Biochemist: This site on the DAC domain of Thermotoga petrophila DisA, the DNA integrity scanning protein, mixes greasy side chains with charged ones and exposed backbone. How does a nanobody accommodate all three?

The target is: PQELIEKIKLISPGTELRKALDDIINANFGALIFLVDDPKKYEDIIQGGFWLDTDFSAEKLYELSKMDGAIVLSEDITKIYYANVHLVPDPTIPTGETGTRHRTAERLAKQTGKVVIAVSRRRNIISLYYKNYKYVVNQVD

The starting nanobody is: QLQLVESGGGLVQAGGSMRLSCAASRNTYNWLVGWHRQAPGKQRELVAKILLDVTVYADSVKGRFTISRDNTKNTVYLQMNSLKVEDTAVYYCAAKMKSGGHVYWGQGTQVTVSS

The predicted pose of the binder on its target:
């Protein structure tokens, strides 16, 4: 669908976000990234962690991914709002995923209609969840 | 159970430079550590903060102040350049291990910028 294609462009090769995701995979980190228009709308989902509200860079995202938990970014990928947060979606939302990170990502995307990205350290894949859609980028190199 | 001790404050002329130090009683690399300041009659305000090696600055100090750390000494620094009279304040070091957790504060160090 066209709307999914527009979201997939956020992680296209050459983007700053994709650069960071590739670095995260190469360093054997995992990641859980929640993209929001207004972080105040999601205060009931975002627990703990640190409010940063700093300009986005691939280097900052990579550095922050060394911590457990999730990172919250602006939808235009210009700001990092939170790091080290626990994301708490509605647990009644069905998910076909088996790992906690990916289950959280799928539920949250369905619940909020926002983009959620999960990086599996074990499988070296990037998964993008948006509404009921899932897109997977496999690391072939 | 965390103690923070600031040092390096004093009197400096406008345009000058000064470095503040915040020595912690334990390693704070995974903590949010920051500098705040409070001028007479004003509310305490964030100046800069650091988490791991990611730095964040208040707009009023961007380009003039630099926060950094030396983990071998459990110390966070604030390098202040191009100082202005309006930078005059008591500067406090603060640290917390997680959002919503206890904030540990130092006792503060006075910075006075004269014209």
């Amino acid at each position: 669908p066209q709307e999914l294609i527009e979201k997939i462009k956020l992680i296209s090769p050459g983007t700053e976000l994709r650069k960071a995701l590739d670095d995260i995979i190469n360093a054997n980190f995992g990641a859980l990234i929640f993209l929001v228009d207004d972080p105040k709308k999601y205060e009931d989902i975002i627990q703990g962690g640190f409010w940063l509200d700093t300009d986005f860079s691939a280097e900052k995202l990579y550095e922050l991914s060394k911590m457990d938990g999730a990172i919250v970014l602006s939808e235009d990928i210009t700001k990092i709002y939170y790091a080290n947060v626990h994301l708490v979606p509605d647990p009644t939302i069905p998910t076909g995923e088996t790992g906690t990170r990916h289950r959280t990502a799928e539920r949250l995307a369905k619940q909020t209609g926002k983009v959620v990205i999960a990086v599996s350290r074990r499988r070296n894949i990037i998964s993008l969840y948006y509404k009921n859609y899932k897109y997977v980028v496999n690391q072939v190199d | 159970q965390l103690q923070l001790v600031e040092s390096g404050g004093g009197l400096v002329q406008a345009g000058g430079s000064m470095r503040l130090s915040c020595a912690a009683s334990r390693n704070t690399y995974n903590w949010l550590v920051g500098w705040h300041r409070q001028a007479p009659g004003k509310q305490r305000e964030l100046v800069a903060k650091i988490l791991l090696d990611v730095t964040v600055y208040a707009d009023s100090v961007k380009g003039r102040f630099t926060i950094s750390r030396d983990n071998t000494k459990n110390t966070v620094y604030l390098q202040m350049n191009s100082l202005k009279v309006e930078d005059t304040a008591v500067y406090y070091c603060a640290a917390k291990m997680k959002s919503g957790g206890h904030v540990y504060w130092g006792q503060g160090t006075q910075v006075t910028v004269s014209s």

Structural biologist: All structures and binding effects here are computed, not measured. Numbering is sequential along each chain, not by an antibody scheme. Initially, the binder's CDR1 meets target Phe50 and Glu63, CDR2 covers a patch including target Leu64 and Met67, and CDR3 lies along target Gly48 and Gly49.

Biochemist: What happens when the binder has histidine in place of Tyr29 and lysine in place of Leu52?

Structural biologist: Predicted affinity is lower. Position 29 loses its hydrogen bond to target Glu63. Lys52 keeps leucine's contact with target Met67 but leaves that glutamate, despite their opposite charges.

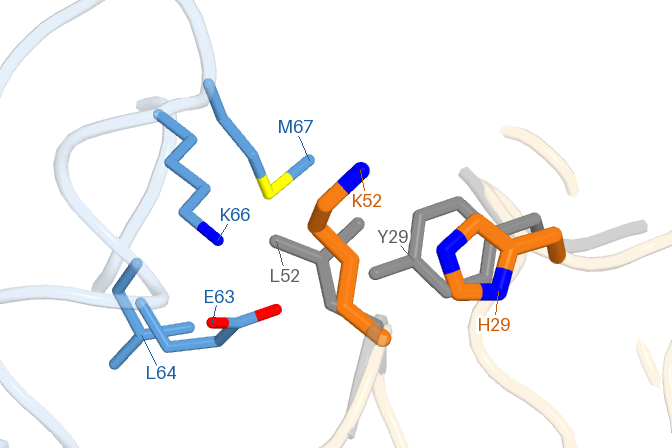
Lysine in place of Leu52 and histidine in place of Tyr29 near target Glu63 and Met67, with old side chains gray, new ones orange and target residues blue. Here and below, any dashes link polar atoms that lie close in one sampled model; the text goes by what most predictions agree on, which may be fewer bonds.

Biochemist: And tyrosine in place of Lys49, tryptophan in place of Val56 and glycine in place of Ser99?

Structural biologist: The modelled interface deteriorates sharply, leaving no reliable placement. The original residues respectively hydrogen-bond to target Trp51's backbone, touch target Thr54 and pair with target Gly49. Which loss matters is unresolved.

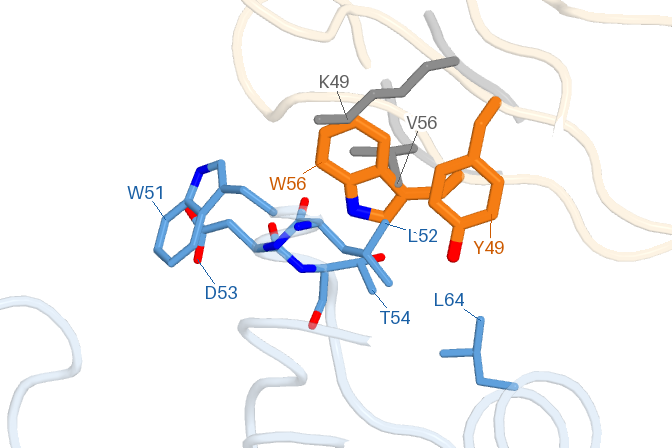
Tryptophan in place of Val56 and tyrosine in place of Lys49, near target Trp51 and Thr54.

Biochemist: What about arginine in place of Asp53 and tyrosine in place of Val56?

Structural biologist: Predicted affinity is lower. Yet Arg53 turns a like-charge encounter with target Glu63 into a salt bridge, and Tyr56 still touches target Thr54. The contacts don't explain it.

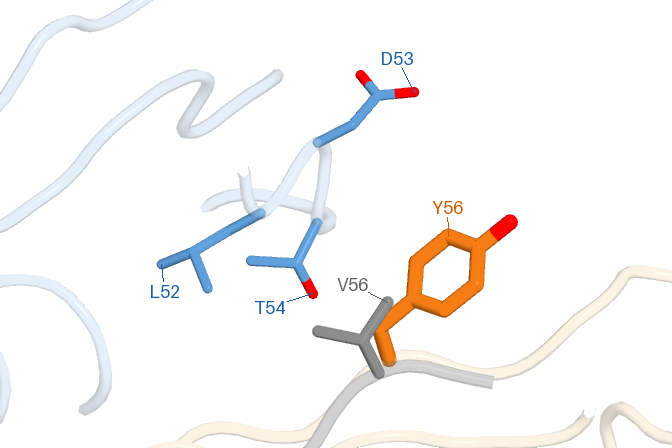
Tyrosine in place of Val56, beside target Thr54.

Biochemist: Leucine in place of Asn30, with valine in place of Leu32?

Structural biologist: This step gives much lower predicted affinity, and the docking becomes uncertain. Asn30 only grazes target Phe50, whereas Leu32 rests against it. Valine may be too short, though neither substitution is isolated.

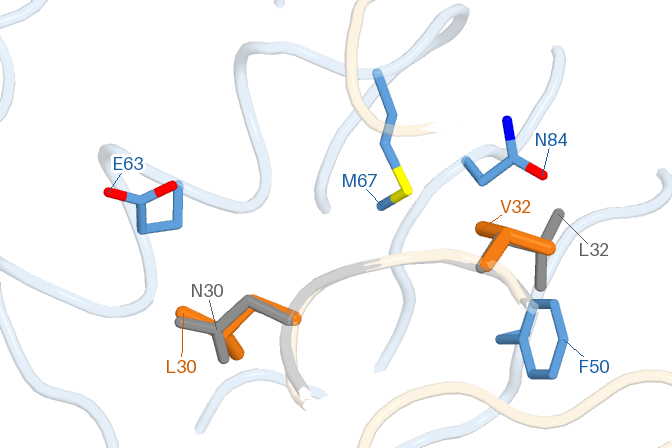
Valine in place of Leu32 and leucine in place of Asn30 near target Phe50, with the old binder overlaid on the new pose.

Biochemist: Alanine in place of Tyr29, isoleucine in place of Leu32 and methionine in place of Lys96?

Structural biologist: The modelled interface deteriorates. Ile32 still meets target Phe50, which position 96 still skims. However, position 29's hydrogen bond to target Glu63 disappears, and binder Val56 leaves target Thr54.

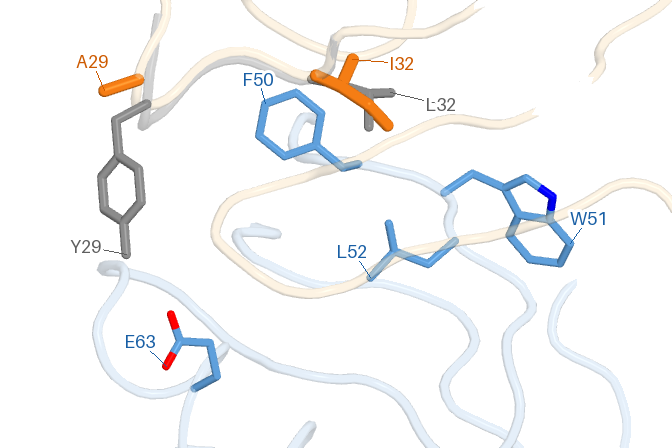
Isoleucine in place of Leu32 and alanine in place of Tyr29, near target Phe50 and Glu63.

Biochemist: How about isoleucine in place of Leu51, tyrosine in place of Asp53 and threonine in place of Ser99?

Structural biologist: Predicted affinity is lower. Ile51 keeps leucine's hydrophobic partners, Tyr53 leans on target Glu63, and Thr99 retains backbone pairing with target Gly49. Binder Val56 loses its contact, but no single cause is evident.

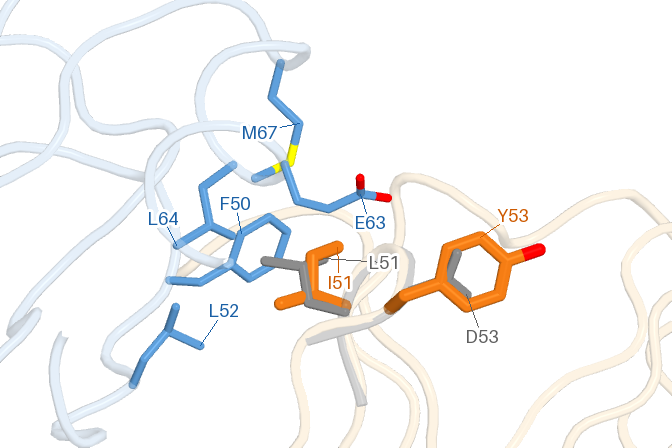
Isoleucine in place of Leu51 and tyrosine in place of Asp53, near target Phe50, Glu63 and Met67.

Biochemist: Lysine in place of Leu32, again with threonine in place of Ser99?

Structural biologist: The modelled interface deteriorates severely, with no dependable pose. Putting a charge where leucine covers target Phe50 is plausibly costly, although threonine may contribute.

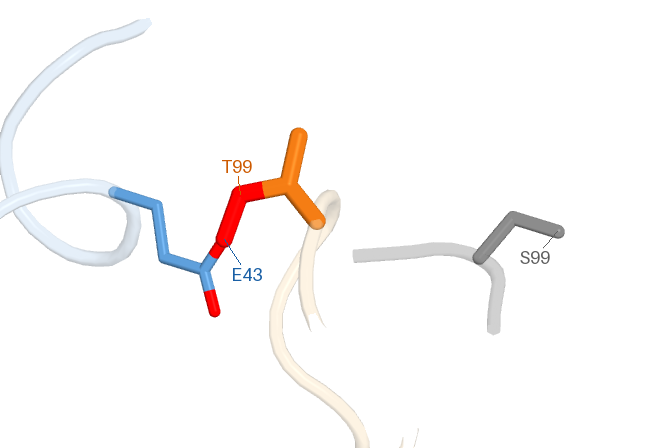
Threonine in place of Ser99 near target Glu43, with the old binder overlaid on the new pose.

Biochemist: Serine in place of Asp53, alanine in place of Thr55 and alanine in place of Lys98?

Structural biologist: The modelled interface improves, and this becomes the parent sequence. Ser53 hydrogen-bonds to target Glu63, presumably relieving aspartate's repulsion. Where Lys98 makes only glancing contact, Ala98 pairs backbones with target Gly49 and nestles against target Phe50. Position 55 stays peripheral, while binder Leu51 gains target Leu64. Credit belongs to the combination.

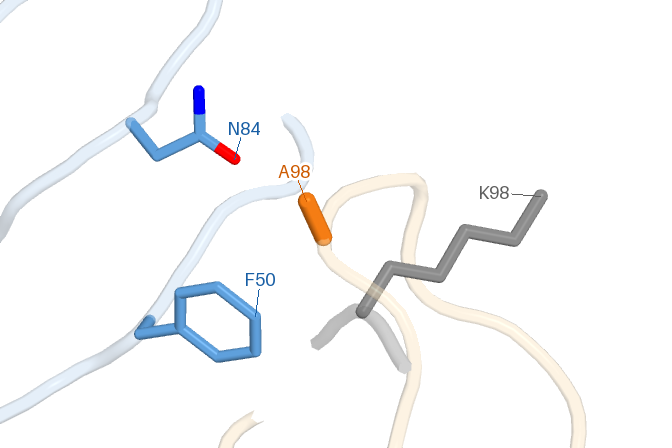
Alanine in place of Lys98, near target Phe50 and Asn84.

Biochemist: From there, asparagine in place of Leu52 and leucine in place of Ala98?

Structural biologist: Predicted affinity is far lower. Asn52 loses target Glu63 and scarcely reaches target Met67, Leu98 forfeits the backbone pairing, and binder Ser53 loses its hydrogen bond. Asparagine may be too polar for its spot, and leucine too bulky for its own.

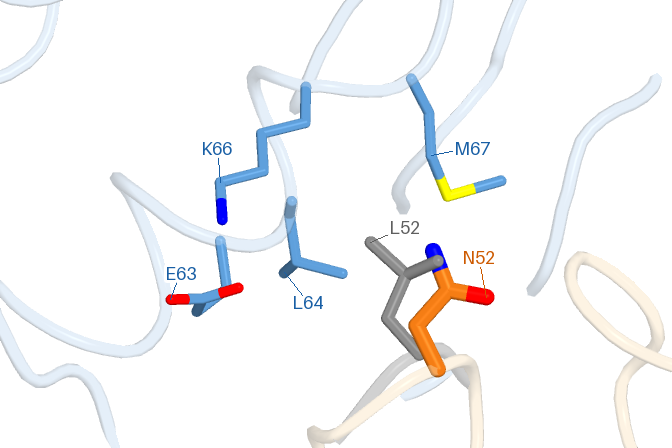
Asparagine in place of Leu52, near target Glu63 and Met67.

Biochemist: Histidine in place of Ser53 and phenylalanine in place of Lys96?

Structural biologist: The modelled interface deteriorates slightly. Histidine also hydrogen-bonds to target Glu63, and either residue at 96 now contacts target Phe50, so the reason is unclear.

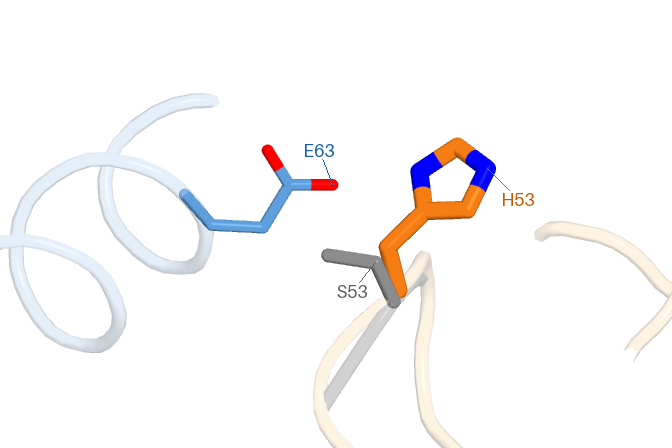
Histidine in place of Ser53, beside target Glu63.

Biochemist: What of arginine in place of Ser53 and tyrosine in place of Val54?

Structural biologist: Predicted affinity is about unchanged, so the parent sequence stays. Both engage target Glu59, by salt bridge and hydrogen bond respectively. But position 53 gives up target Glu63 and position 54 gives up target Leu64, perhaps cancelling the gains.

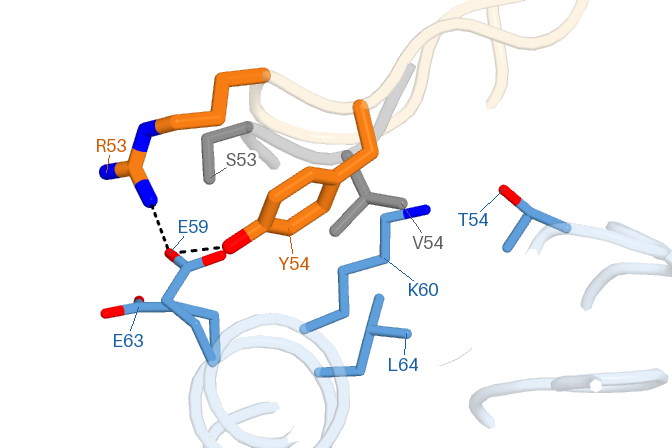
Tyrosine in place of Val54 and arginine in place of Ser53, near target Glu59, Lys60 and Glu63.

Biochemist: Glycine in place of Asn30, isoleucine in place of Leu32 and alanine in place of Met97?

Structural biologist: The modelled interface holds level, and nothing is kept. Positions 30 and 97 remain marginal, while isoleucine preserves contact with target Phe50, apparently an adequate stand-in for leucine.

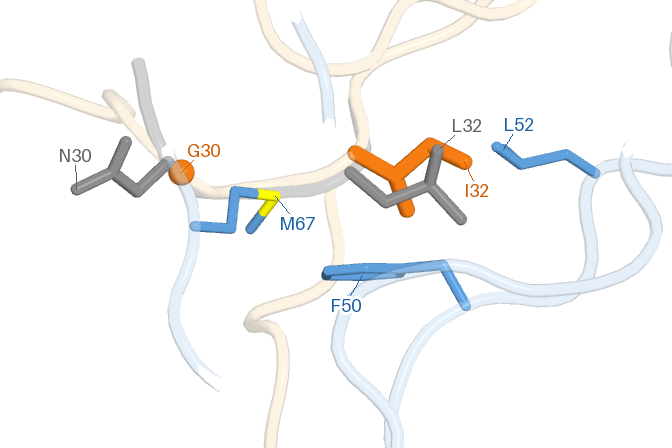
Isoleucine in place of Leu32 and glycine in place of Asn30, near target Phe50 and Met67.

Biochemist: Tryptophan in place of Leu51, lysine in place of Leu52 and tyrosine in place of Ser53?

Structural biologist: Much lower predicted affinity follows, without a trustworthy pose. Leu51 normally fits among target Phe50, Leu52, Leu64 and Met67. Tryptophan may overfill that space, but both accompanying substitutions also alter contact residues.

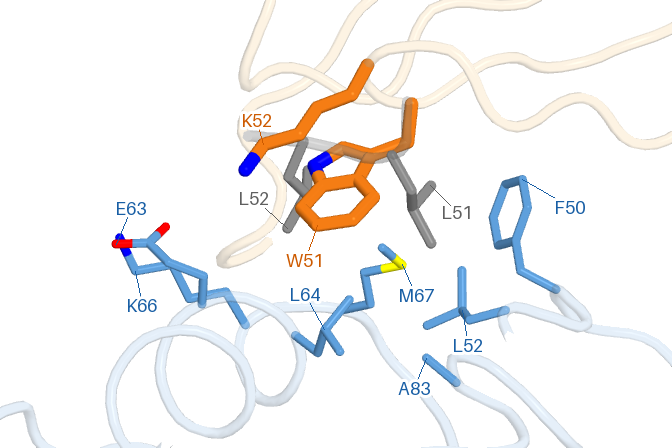
Tryptophan in place of Leu51 and lysine in place of Leu52, near target Phe50, Leu64 and Met67.

Biochemist: Alanine in place of Met97 and aspartate in place of Ser99?

Structural biologist: Predicted affinity is slightly higher, and both enter the parent sequence. Before and after, position 97 merely brushes target Phe50 and position 99 has no stable partner, so contacts offer no explanation.

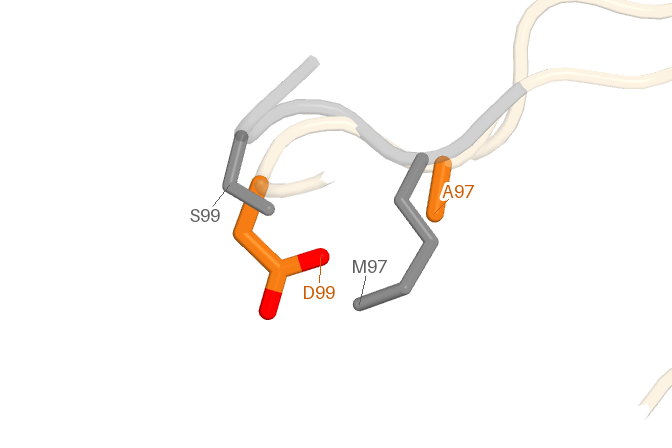
Alanine in place of Met97 and aspartate in place of Ser99, with no target residue close enough to draw.

Biochemist: Then lysine in place of Ala97 alone?

Structural biologist: Predicted affinity hardly moves, and alanine stays. Either residue only skirts target Phe50, suggesting a tolerant position.

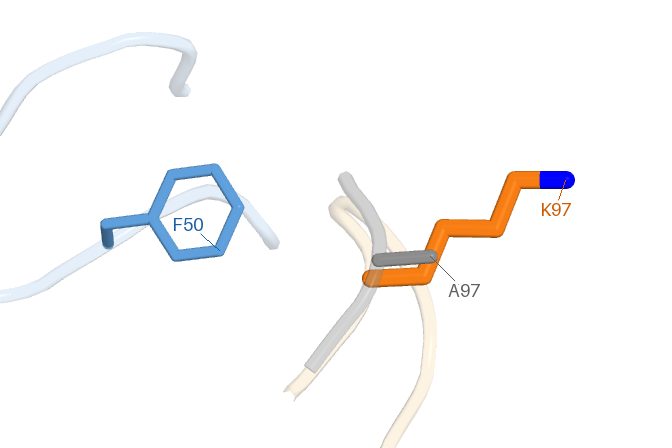
Lysine in place of Ala97, near target Phe50.

Biochemist: Alanine in place of Tyr29, isoleucine in place of Val56 and glycine in place of Ala97?

Structural biologist: The modelled interface fares about the same, so this step isn't retained. Position 29's hydrogen bond goes, but Ile56 reaches target Leu52 as well as Thr54, and binder Ala98 regains backbone pairing with target Gly49, possibly compensating.

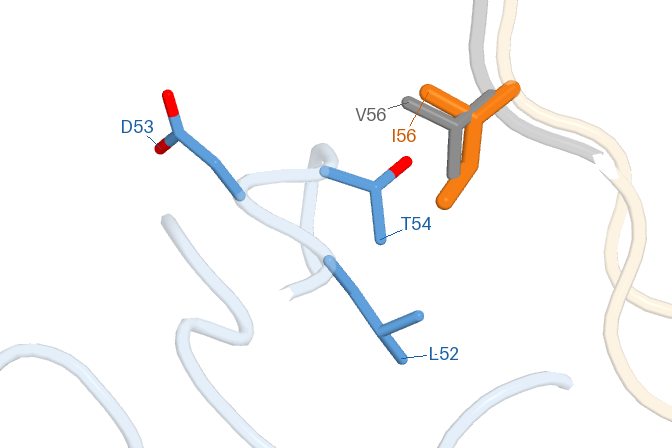
Isoleucine in place of Val56, near target Leu52 and Thr54.

Biochemist: And threonine in place of Ala98?

Structural biologist: The modelled interface improves slightly, and threonine is kept. It trades alanine's contact with target Phe50 for a hydrogen bond to target Gly49's backbone. Binder Asp99 now settles against both and pairs backbones with the glycine, suggesting a better seated CDR3.

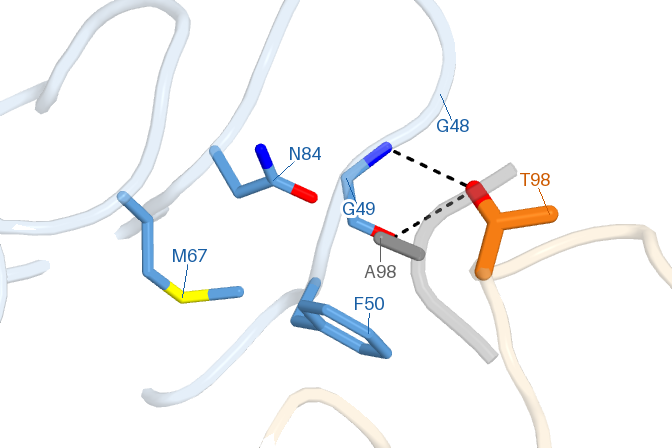
Threonine in place of Ala98, near target Gly49 and Phe50.

Biochemist: Which design is best overall?

Structural biologist: This one, with Ser53, Ala55, Ala97, Thr98 and Asp99. Its predicted affinity is far higher than at the start, and its interface is confidently modelled.

Its sequence is: QLQLVESGGGLVQAGGSMRLSCAASRNTYNWLVGWHRQAPGKQRELVAKILLSVAVYADSVKGRFTISRDNTKNTVYLQMNSLKVEDTAVYYCAAKATDGGHVYWGQGTQVTVSS

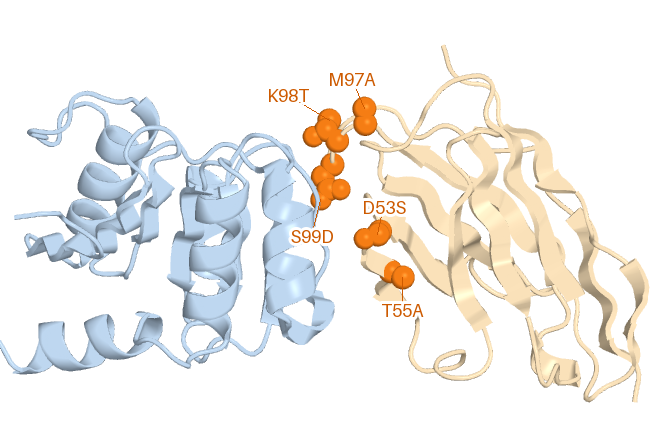
The final complex, with the target pale blue, the binder pale orange and side chains differing from the start as orange spheres.

Biochemist: So what does this target want?

Structural biologist: The predictions favor medium-sized aliphatic side chains at the binder's core contacts: leucine or isoleucine at 32 against target Phe50, Leu51 and Leu52 over target Met67, Val54 against target Leu64, and Val56 on target Thr54. Around these they favor hydrogen bonds: small, neutral Ser53 and the seemingly less essential Tyr29 to target Glu63, and Lys49, Thr98 and Asp99 to the target backbone at Gly49 and Trp51.

They lean against shortening or charging binder position 32, polarity at 52, an acid at 53, and bulky replacements at 49, 51, 56 or 98, though those warnings come from combined substitutions. An added salt bridge is no guarantee of higher predicted affinity.